Our target is the 2-dehydro-3-deoxyphosphogluconate aldolase from Coriobacteriales, with this sequence: MKADSFPTVTVIARGLSFTQLRLIAEQMALTGIHSMEVSLVGERACEDICSLRAEFGNRLLIGAGTILSLEDAKRAIAAGASFLLSPVQFTEEIIDFAHKNGVLAIPSGLTPTEIHEQLVRGADIIKVFPAARMTPAYLKDIRAPLGNIPIMAVGGINAQNIKSYLDAGARHVGLGAGCFQSEDLESLNAKGIKHSLERLVQYERIDSVV

We start from this 75-residue minibinder: SEEEERRREIKRLVVELLKLRYGDEISDEEAEERAENVANNLKSPEQLEVYLPRLRRDVAEERRERRRRRRRRRR

Predicted structure:
């Protein structure tokens, strides 16, 4: 998959049970939000990624987050991740390995230097985290000298502020579990989860992805 | 091959799982189609090896749940 085909909205599912992940994934497939990232933290992570890919791989992109090493990248790709996210930079070796396997590499960069370096190393999209701490104006400031670069804004983004980051030039956004109501997650309320996702669909690409 | 055997087992178990969960609400044709999608979504032998044990556990749990429901319905 090419970076310019990657969905606008990624749900970042950190700290959730597999039952909660599966419920979210099912509602994503029904509403048209097509990208889910599963944190690689914990012994269950690879099994969860593989299980979500097995059930939803023809309808959703399932990626792995918190990739901090080549070993993490290898584990995630072996489990079936279609993209790799990280809160930190990637080495050239990690990016090359992802690309060799047809997987997108989405490292983080906060400053112009970090962002530029990751682009030079071949990153497909640059995650700017924590985006809400920096505000949409920061993205505009970065883009002035660096141009139209593929930014994913992550951290503190929700249905109320997502538009301001997109208008500031983020091509993608990542939203954590906070985009859902805690009660809906705890009670496994499919309708509540669906409702939360429906607030985001207007920002998603119209064309089918996957 | 061993990969082909694993894919065949996965398809059989997915069909069984869906029938246990949905009963008459899912047709044989739909169950087979979803099982085919599952097998196709798993692109490597490593993914098959990771998935198959979880699938076996899920099927075993649904078999136990079906037996519990049947016992509760009988006098």
């Amino acid at each position: 998959m090419k970076a310019d085909s990657f969905p606008t909205v990624t749900v970042i599912a950190r700290g959730l049970s597999f039952t909660q992940l599966r419920l979210i994934a099912e509602q994503m497939a029904l509403t048209g939000i097509h990208s889910m990232e599963v944190s690689l933290v914990g012994e269950r992570a690879c099994e969860d990624i593989c299980s979500l890919r097995a059930e939803f791989g023809n309808r959703l992109l399932i990626g792995a987050g918190t990739i901090l090493s080549l070993e993490d990248a290898k584990r995630a790709i072996a489990a079936g991740a279609s993209f790799l996210l990280s809160p930190v930079q990637f080495t050239e070796e990690i990016i090359d390995f992802a690309h060799k396997n047809g997987v997108l590499a989405i490292p983080s960069g906060l400053t112009p230097t970090e962002i530029h370096e990751q682009l030079v190393r071949g990153a497909d999209i640059i995650k700017v985290f924590p985006a809400a701490r920096m505000t949409p104006a920061y993205l505009k400031d970065i883009r002035a000298p660096l141009g139209n670069i593929p930014i994913m804004a992550v951290g503190g983004i929700n249905a109320q502020n997502i538009k301001s980051y997109l208008d500031a030039g983020a091509r993608h956004v990542g939203l954590g579990a906070g985009c859902f109501q805690s009660e809906d997650l705890e009670s496994l309320n499919a309708k509540g989860i669906k409702h939360s996702l429906e607030r985001l669909v207007q920002y998603e690409r119209i064309d089918s992805v996957v | 091959s061993e990969e082909e055997e694993r894919r065949r087992e996965i398809k059989r178990l997915v069909v069984e799982l869906l029938k246990l969960r949905y009963g008459d609400e899912i047709s044989d044709e739909e169950a087979e189609e979803r099982a085919e999608n599952v097998a196709n979504n798993l692109k490597s032998p490593e993914q098959l090896e990771v998935y198959l044990p979880r699938l076996r556990r899920d099927v075993a749990e649904e078999r136990r749940e079906r037996r519990r429901r049947r016992r509760r319905r009988r006098r």

The site on the target is mostly helical. It includes a stretch from Arg44 to Phe56, the loop at Gly57 and Asn58, a patch from Ile77 to Gly80, and Arg22 and Glu26 on another helix. Nothing here comes from an assay: every structure and every effect on binding is a model's prediction. Each variant is compared with the parent sequence, meaning the best design so far, and every swap is in the binder.

We begin with Val38 to Ala, in the second helix, and the predicted interface is more stable. Both side chains lie against the target's Ala54, so the contact survives trimming. Elsewhere, the binder's Arg54 gains a hydrogen bond to the backbone of target Glu47. Perhaps the smaller residue lets the helices settle closer. Ala38 enters the parent sequence.

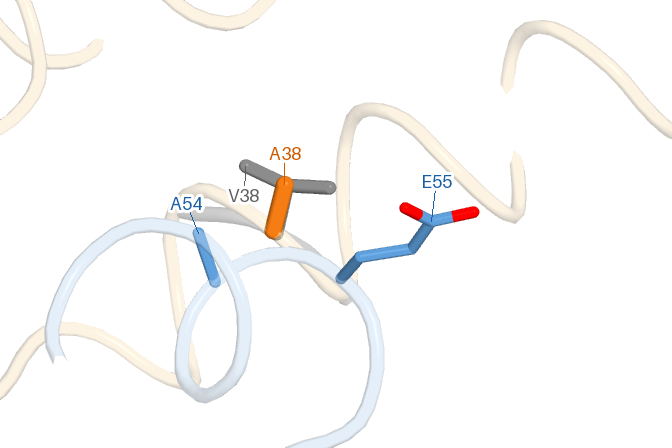
Val38 to Ala beside target Ala54 and Glu55, with the old side chain gray, the new one orange and the target's residues blue. The close-ups each come from a single predicted structure, whose polar contacts are dashed; some don't hold up in repeat predictions, and the text doesn't count them.

Next come Glu46 to Leu and Arg57 to Leu, both in the third helix. This variant is modelled as a roughly equivalent binder. Leu46 only grazes the target's Ala78, as the glutamate did, while Leu57 gives up a salt bridge to target Glu47. The binder's Arg54 loses its new hydrogen bond, but its Tyr22 and Gln47 gain bonds to target Glu26 and the Ala78 backbone, respectively. Gains and losses may cancel, and we keep the parent sequence.

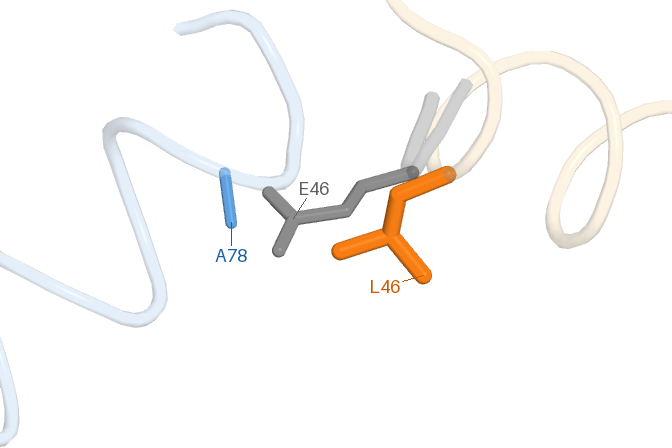
Glu46 to Leu beside target Ala78.

Now try Asn41 to Gln, in the second helix. Binding drops steeply, according to the model. Asn41 hydrogen-bonds to the backbone of the target's Arg53, Ala54 and Asn58, and nestles against Gly57 where the helix turns into a loop. With glutamine, the binder cannot be placed reliably. The amide is the same, but one extra carbon probably carries it past its partners. Asn41 stays.

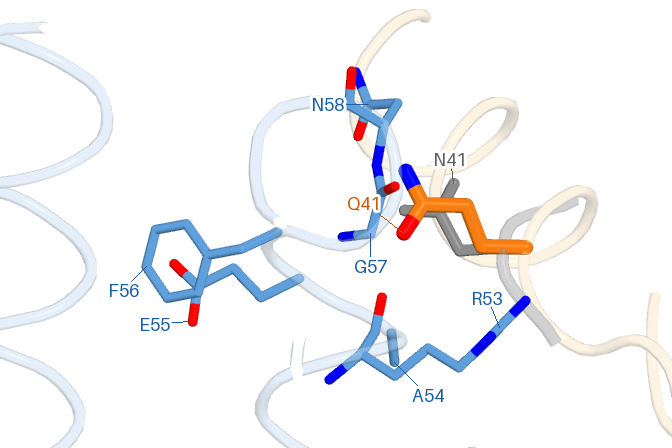
Asn41 to Gln, laid onto the parent's pose, with target Arg53 through Asn58.

Take Val50 to Gly with Arg57 to Ala, in the third helix. Predicted affinity stands far below that of the parent sequence. Val50 had rested on the target's Glu47 and Cys50, and Arg57 supplied the salt bridge; the variant has no dependable placement. Glycine removes a nonpolar contact and tends to loosen helices, which makes it a suspect, though this pair cannot isolate it. We keep neither.

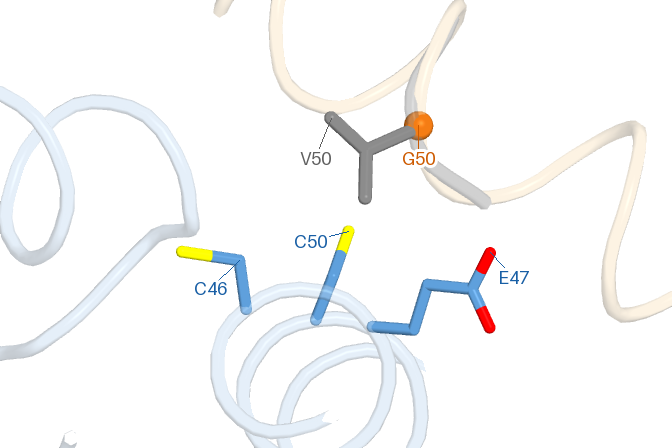
Val50 to Gly, laid onto the parent's pose, with target Cys46, Glu47 and Cys50.

Tyr51 to Phe, one residue along, is expected to make a much looser binder. Tyrosine covers the target's Ser51 and Ala54, and phenylalanine covers both while also touching Cys50. These contacts don't explain the loss. The hydroxyl seems to matter, though we see no partner for it on the target, and tyrosine stays.

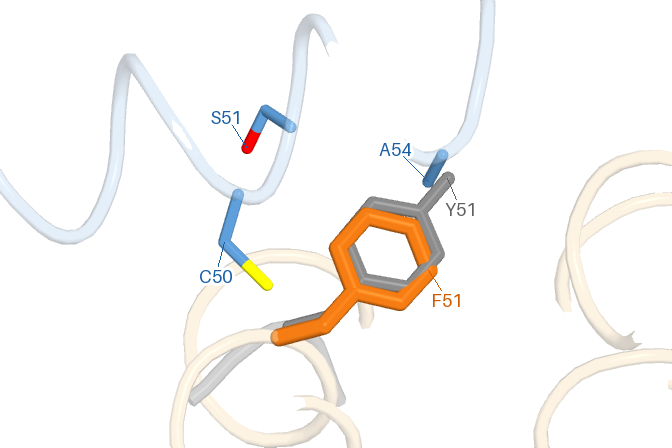
Tyr51 to Phe with target Cys50, Ser51 and Ala54.

For Gln47 to Pro, early in the third helix, the predicted effect is strongly unfavorable. Glutamine lies across the target's Cys50, Ala79 and Gly80, whereas proline leaves the binding arrangement uncertain. Its ring probably cannot span that surface, and it may distort the helix too. We keep glutamine.

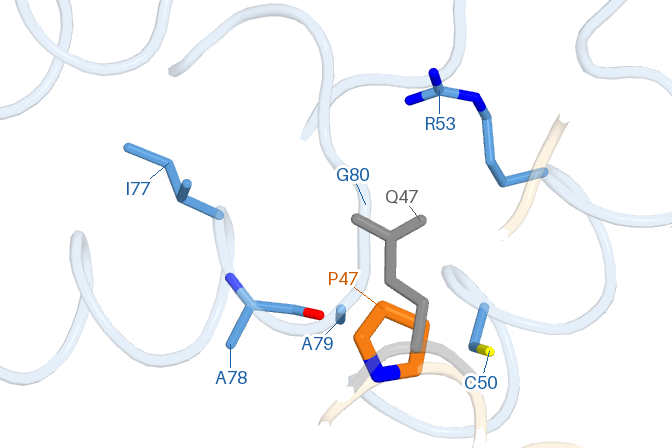
Gln47 to Pro with target Cys50, Arg53 and Ile77 through Gly80.

Back in the second helix, after Asn37 to Leu, the modelled interface is far less stable. Asn37 sits against the target's Asn58, and with leucine no trustworthy complex emerges. A greasy side chain plausibly makes a poor neighbor for that polar loop residue. The parent sequence stands.

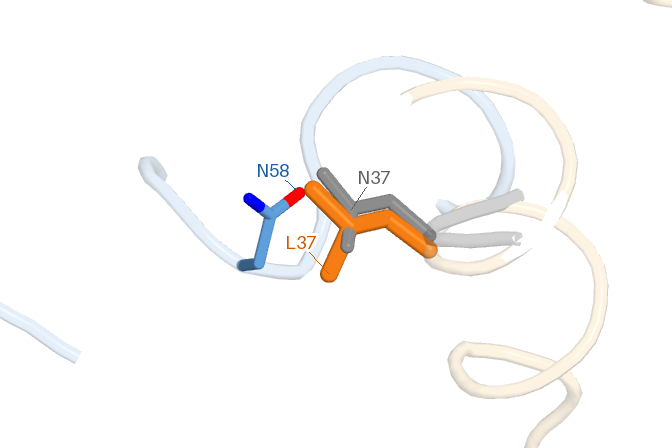
Asn37 to Leu, laid onto the parent's pose, beside target Asn58.

The next variant combines Leu42 to Val, in the loop between the second and third helices, with Gln47 to Glu. It is predicted to be a weaker binder. Valine still touches the target's Ala54. Glutamate forms a salt bridge with target Arg53 and a backbone hydrogen bond with Ala78, but leaves Cys50 and Ala79. Notice that the binder's Asn41 also loses part of its hold on target Asn58. That may outweigh the new bridge, though either swap could be responsible. Both are dropped.

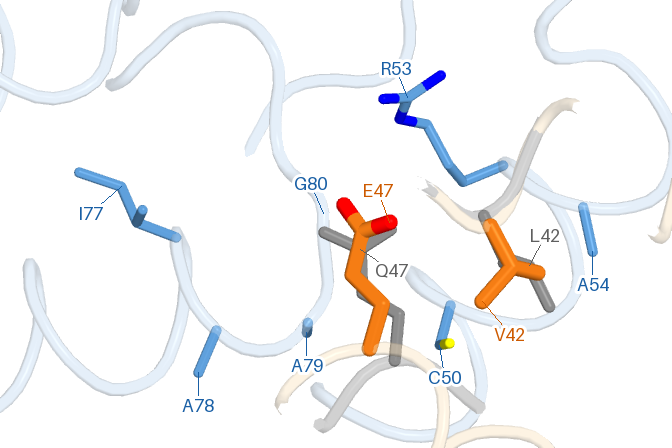
Gln47 to Glu and Leu42 to Val with target Cys50, Arg53, Ala54 and Ile77 through Gly80.

Now try Glu46 to Tyr with Pro53 to Ala, both in the third helix. Computed binding rises. Where glutamate only brushed the target's Ala78, the tyrosine ring rests on it. The binder's Gln47 gains a hydrogen bond to that residue's backbone, its Ala38 trades packing on target Ala54 for a backbone hydrogen bond, and its Asn37 slips off target Asn58. Position 53 has no lasting contact either way, but removing a proline may steady the helix. Either swap could be helping, and both enter the parent sequence.

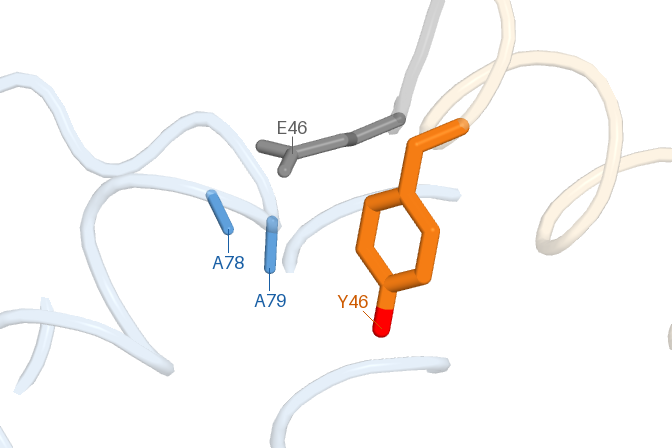
Glu46 to Tyr with target Ala78 and Ala79.

With Arg34 to His in the second helix and Arg54 to Asn in the third, predicted affinity falls far below the parent's. Histidine still touches the target's Glu55 but loses the salt bridge to it. Asn54 keeps hydrogen bonds to target Ser51 and Glu47 and adds one to Arg44, yet gives up the arginine's contact with Phe18 and bridge to Asp48. The binder's Arg57 also loses its bridge to target Glu47. So much lost charge pairing may be the cause, and we keep neither swap.

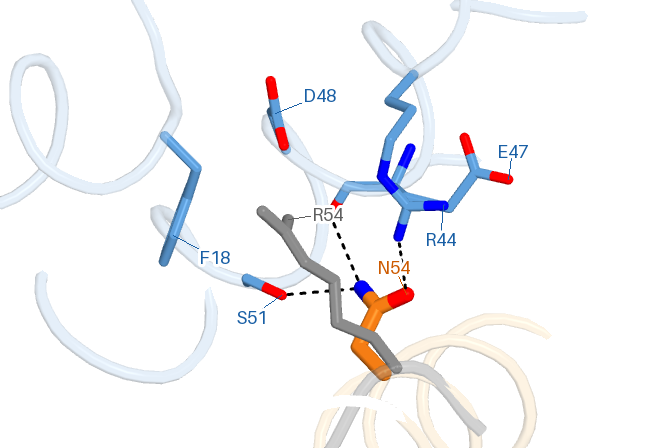
Arg54 to Asn with target Phe18, Arg44, Glu47, Asp48 and Ser51.

Arg34 to Lys together with Arg57 to Ile is expected to make a much looser binder. Lysine preserves the salt bridge to the target's Glu55, though it no longer lies snugly against it. Isoleucine forfeits the bridge to target Glu47, and the binder's Arg54 loses touch with target Glu47 and Phe18. Leucine at 57 was tolerated earlier, but with new hydrogen bonds elsewhere, and here none appear. The parent sequence stands.

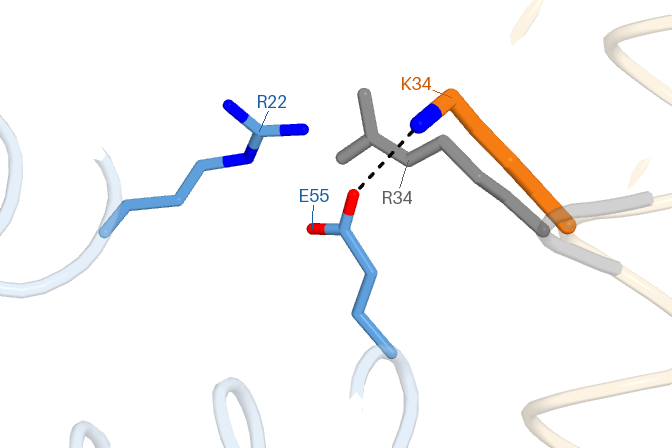
Arg34 to Lys with target Arg22 and Glu55.

Consider Arg21 to Glu in the first helix, with Arg54 to Val and Glu65 to Arg in the third. The predicted effect is favorable. Arg21, which in the starting design sat near the like-charged Arg22 of the target, has no stable contact in the parent sequence; glutamate forms a salt bridge with Arg22. Val54 sheds the arginine's polar bonds and simply leans on target Glu47, while position 65 stays out of contact. The binder's Arg34 loses its bridge, but its Asn37, Ala38 and Tyr51 regain packing on target Asn58, Ala54 and Ser51, respectively. Charge matching and closer seating could both contribute. We cannot divide the credit, and all three swaps are carried forward.

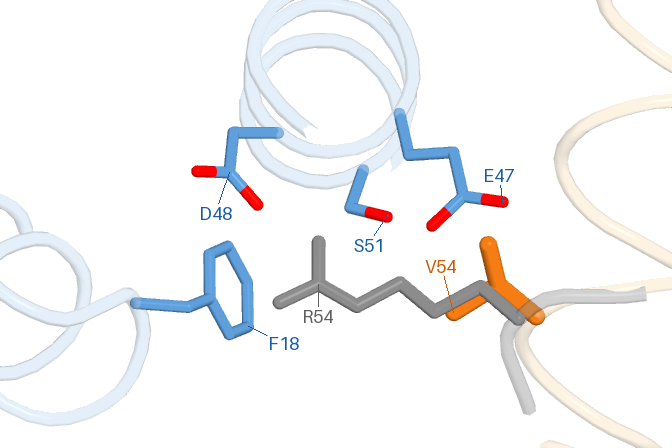
Arg54 to Val with target Phe18, Glu47, Asp48 and Ser51.

After Asn37 to Asp, the modelled interface is about as stable as before. Aspartate keeps the contact with the target's Asn58 and adds a hydrogen bond, whose benefit may be offset by the cost of drawing a charge out of water. Unlike leucine, it keeps the position polar. Asparagine stays.

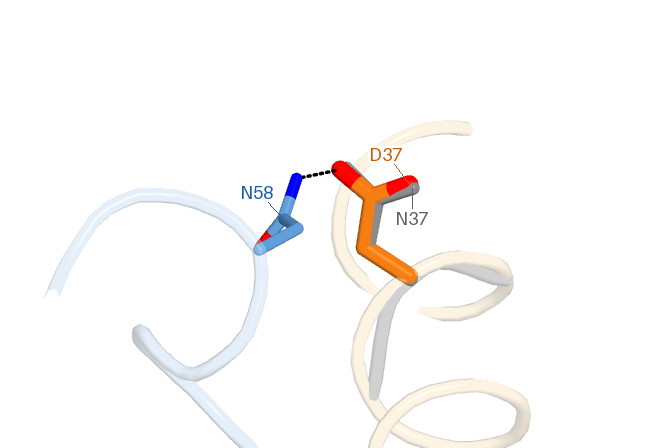
Asn37 to Asp beside target Asn58.

Now combine Asn37 to Asp, Tyr51 to Phe and, far along the third helix, Arg69 to Ser. This variant is a weaker binder in the prediction. Asp37 again bonds to the target's Asn58, Phe51 covers target Ser51 and Ala54 as tyrosine did, and position 69 has no steady contact before or after. The contacts offer no explanation, but the earlier single swaps point to phenylalanine. None is kept.

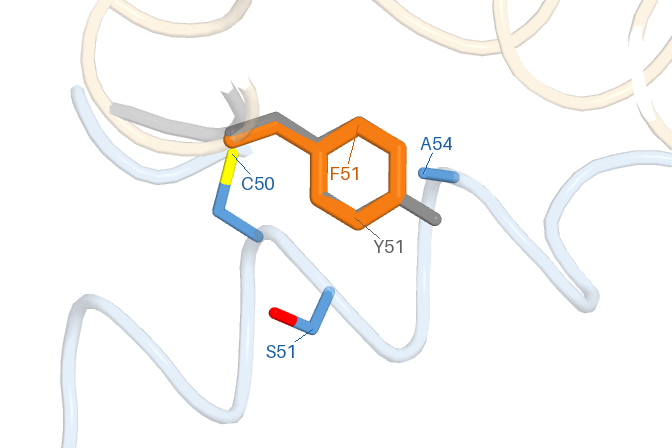
Tyr51 to Phe with target Cys50, Ser51 and Ala54.

Try Lys43 to Gly, in the loop, with Arg57 to Gln. Modelled binding drops sharply. Lysine had only skimmed the target's Arg53, and glycine makes no lasting contact. Glutamine loses the bridge to target Glu47. The whole binder shifts, and its Glu21, Asn37 and Gln47 part from target Arg22, Asn58 and Cys50, respectively. A floppier loop, a missing charge anchor or both could be at work. We keep the parent sequence.

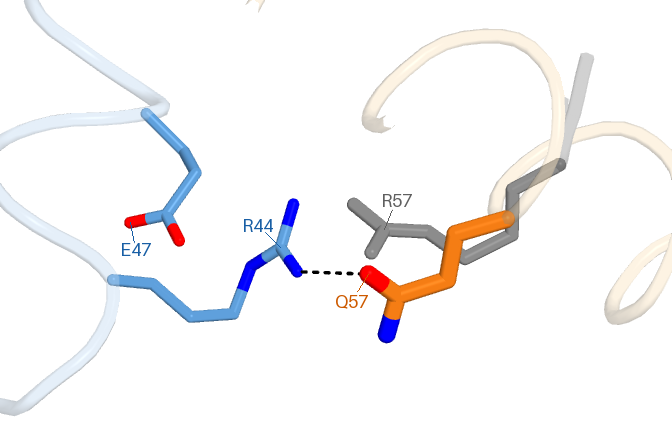
Arg57 to Gln with target Arg44 and Glu47.

With Asn37 to Asp and, in the third helix, Asp58 to His, predicted affinity stands about level with the parent's. Asp37 adds its hydrogen bond to the target's Asn58. Position 58 goes from no steady contact to a glancing touch on target Phe18, apparently too little to matter. Neither swap is adopted.

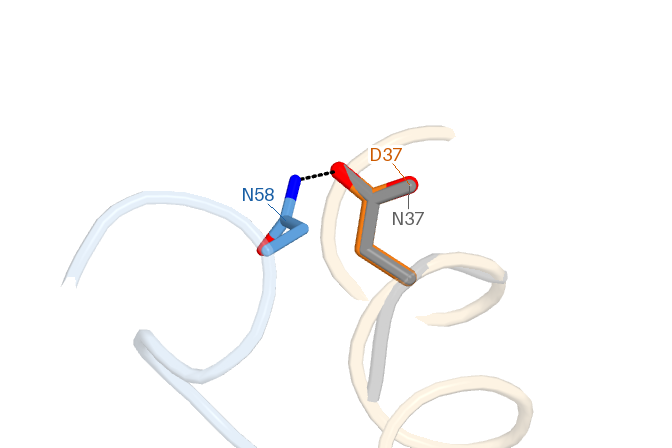
Asn37 to Asp beside target Asn58.

Take Val50 to Ile, Tyr51 to Glu and Val54 to Phe, all in the third helix. Together they are expected to make a far looser binder. The original residues cover the target's Glu47, Cys50, Ser51 and Ala54, and the variant cannot be positioned with any certainty. Two side chains grow while an aromatic ring gives way to a negative charge near an acidic patch, so crowding and repulsion are both plausible. All three are dropped.

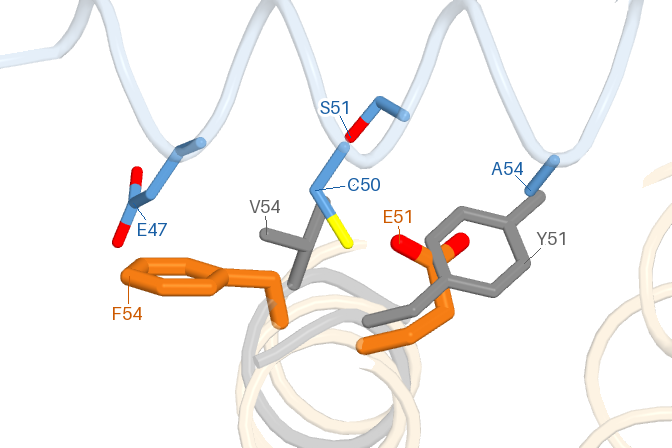
Val54 to Phe and Tyr51 to Glu, laid onto the parent's pose, with target Glu47, Cys50, Ser51 and Ala54.

The best design overall carries Glu21, Ala38, Tyr46, Ala53, Val54 and Arg65. It is predicted to bind far better than the start, with a confidently modelled interface, and its sequence is: SEEEERRREIKRLVVELLKLEYGDEISDEEAEERAENAANNLKSPYQLEVYLAVLRRDVAEERRRRRRRRRRRRR

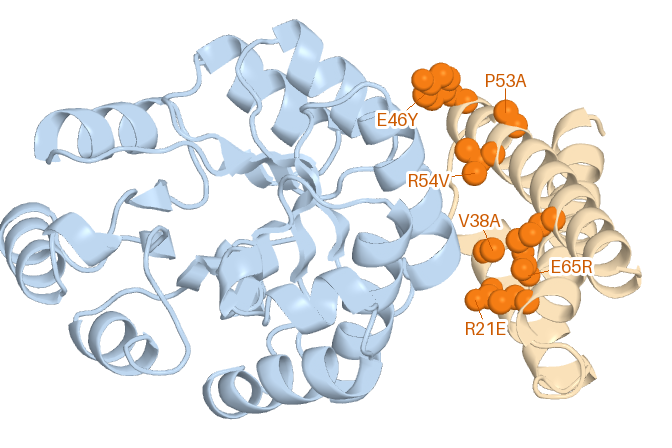
The whole final complex, with the target pale blue, the binder pale orange and the side chains that differ from the start as orange spheres.

So what does this target want? The predictions favor asparagine at binder position 41, bonding to the target's backbone around Arg53, Ala54 and Asn58. Beside it they favor a small residue at 38 and a short polar one at 37. On the third helix they favor glutamine at 47 and tyrosine at 51, lying along the target's surface.

With less certainty, because these positions changed only in combination, they favor Leu42 against target Ala54, tyrosine at 46 over target Ala78, alanine at 53, and compact valines at 50 and 54. The same caution applies to the charges at the edges: glutamate at 21 for target Arg22, and arginine at 57 for target Glu47.

The predictions argue against lengthening residue 41, putting leucine at 37 or proline at 47, and removing the hydroxyl of Tyr51. More tentatively, they argue against glycine at 43 or 50 and against giving up Arg57 with nothing in return. An extra hydrogen bond or salt bridge does not reliably raise predicted affinity here, so check what each swap does to the contacts around it.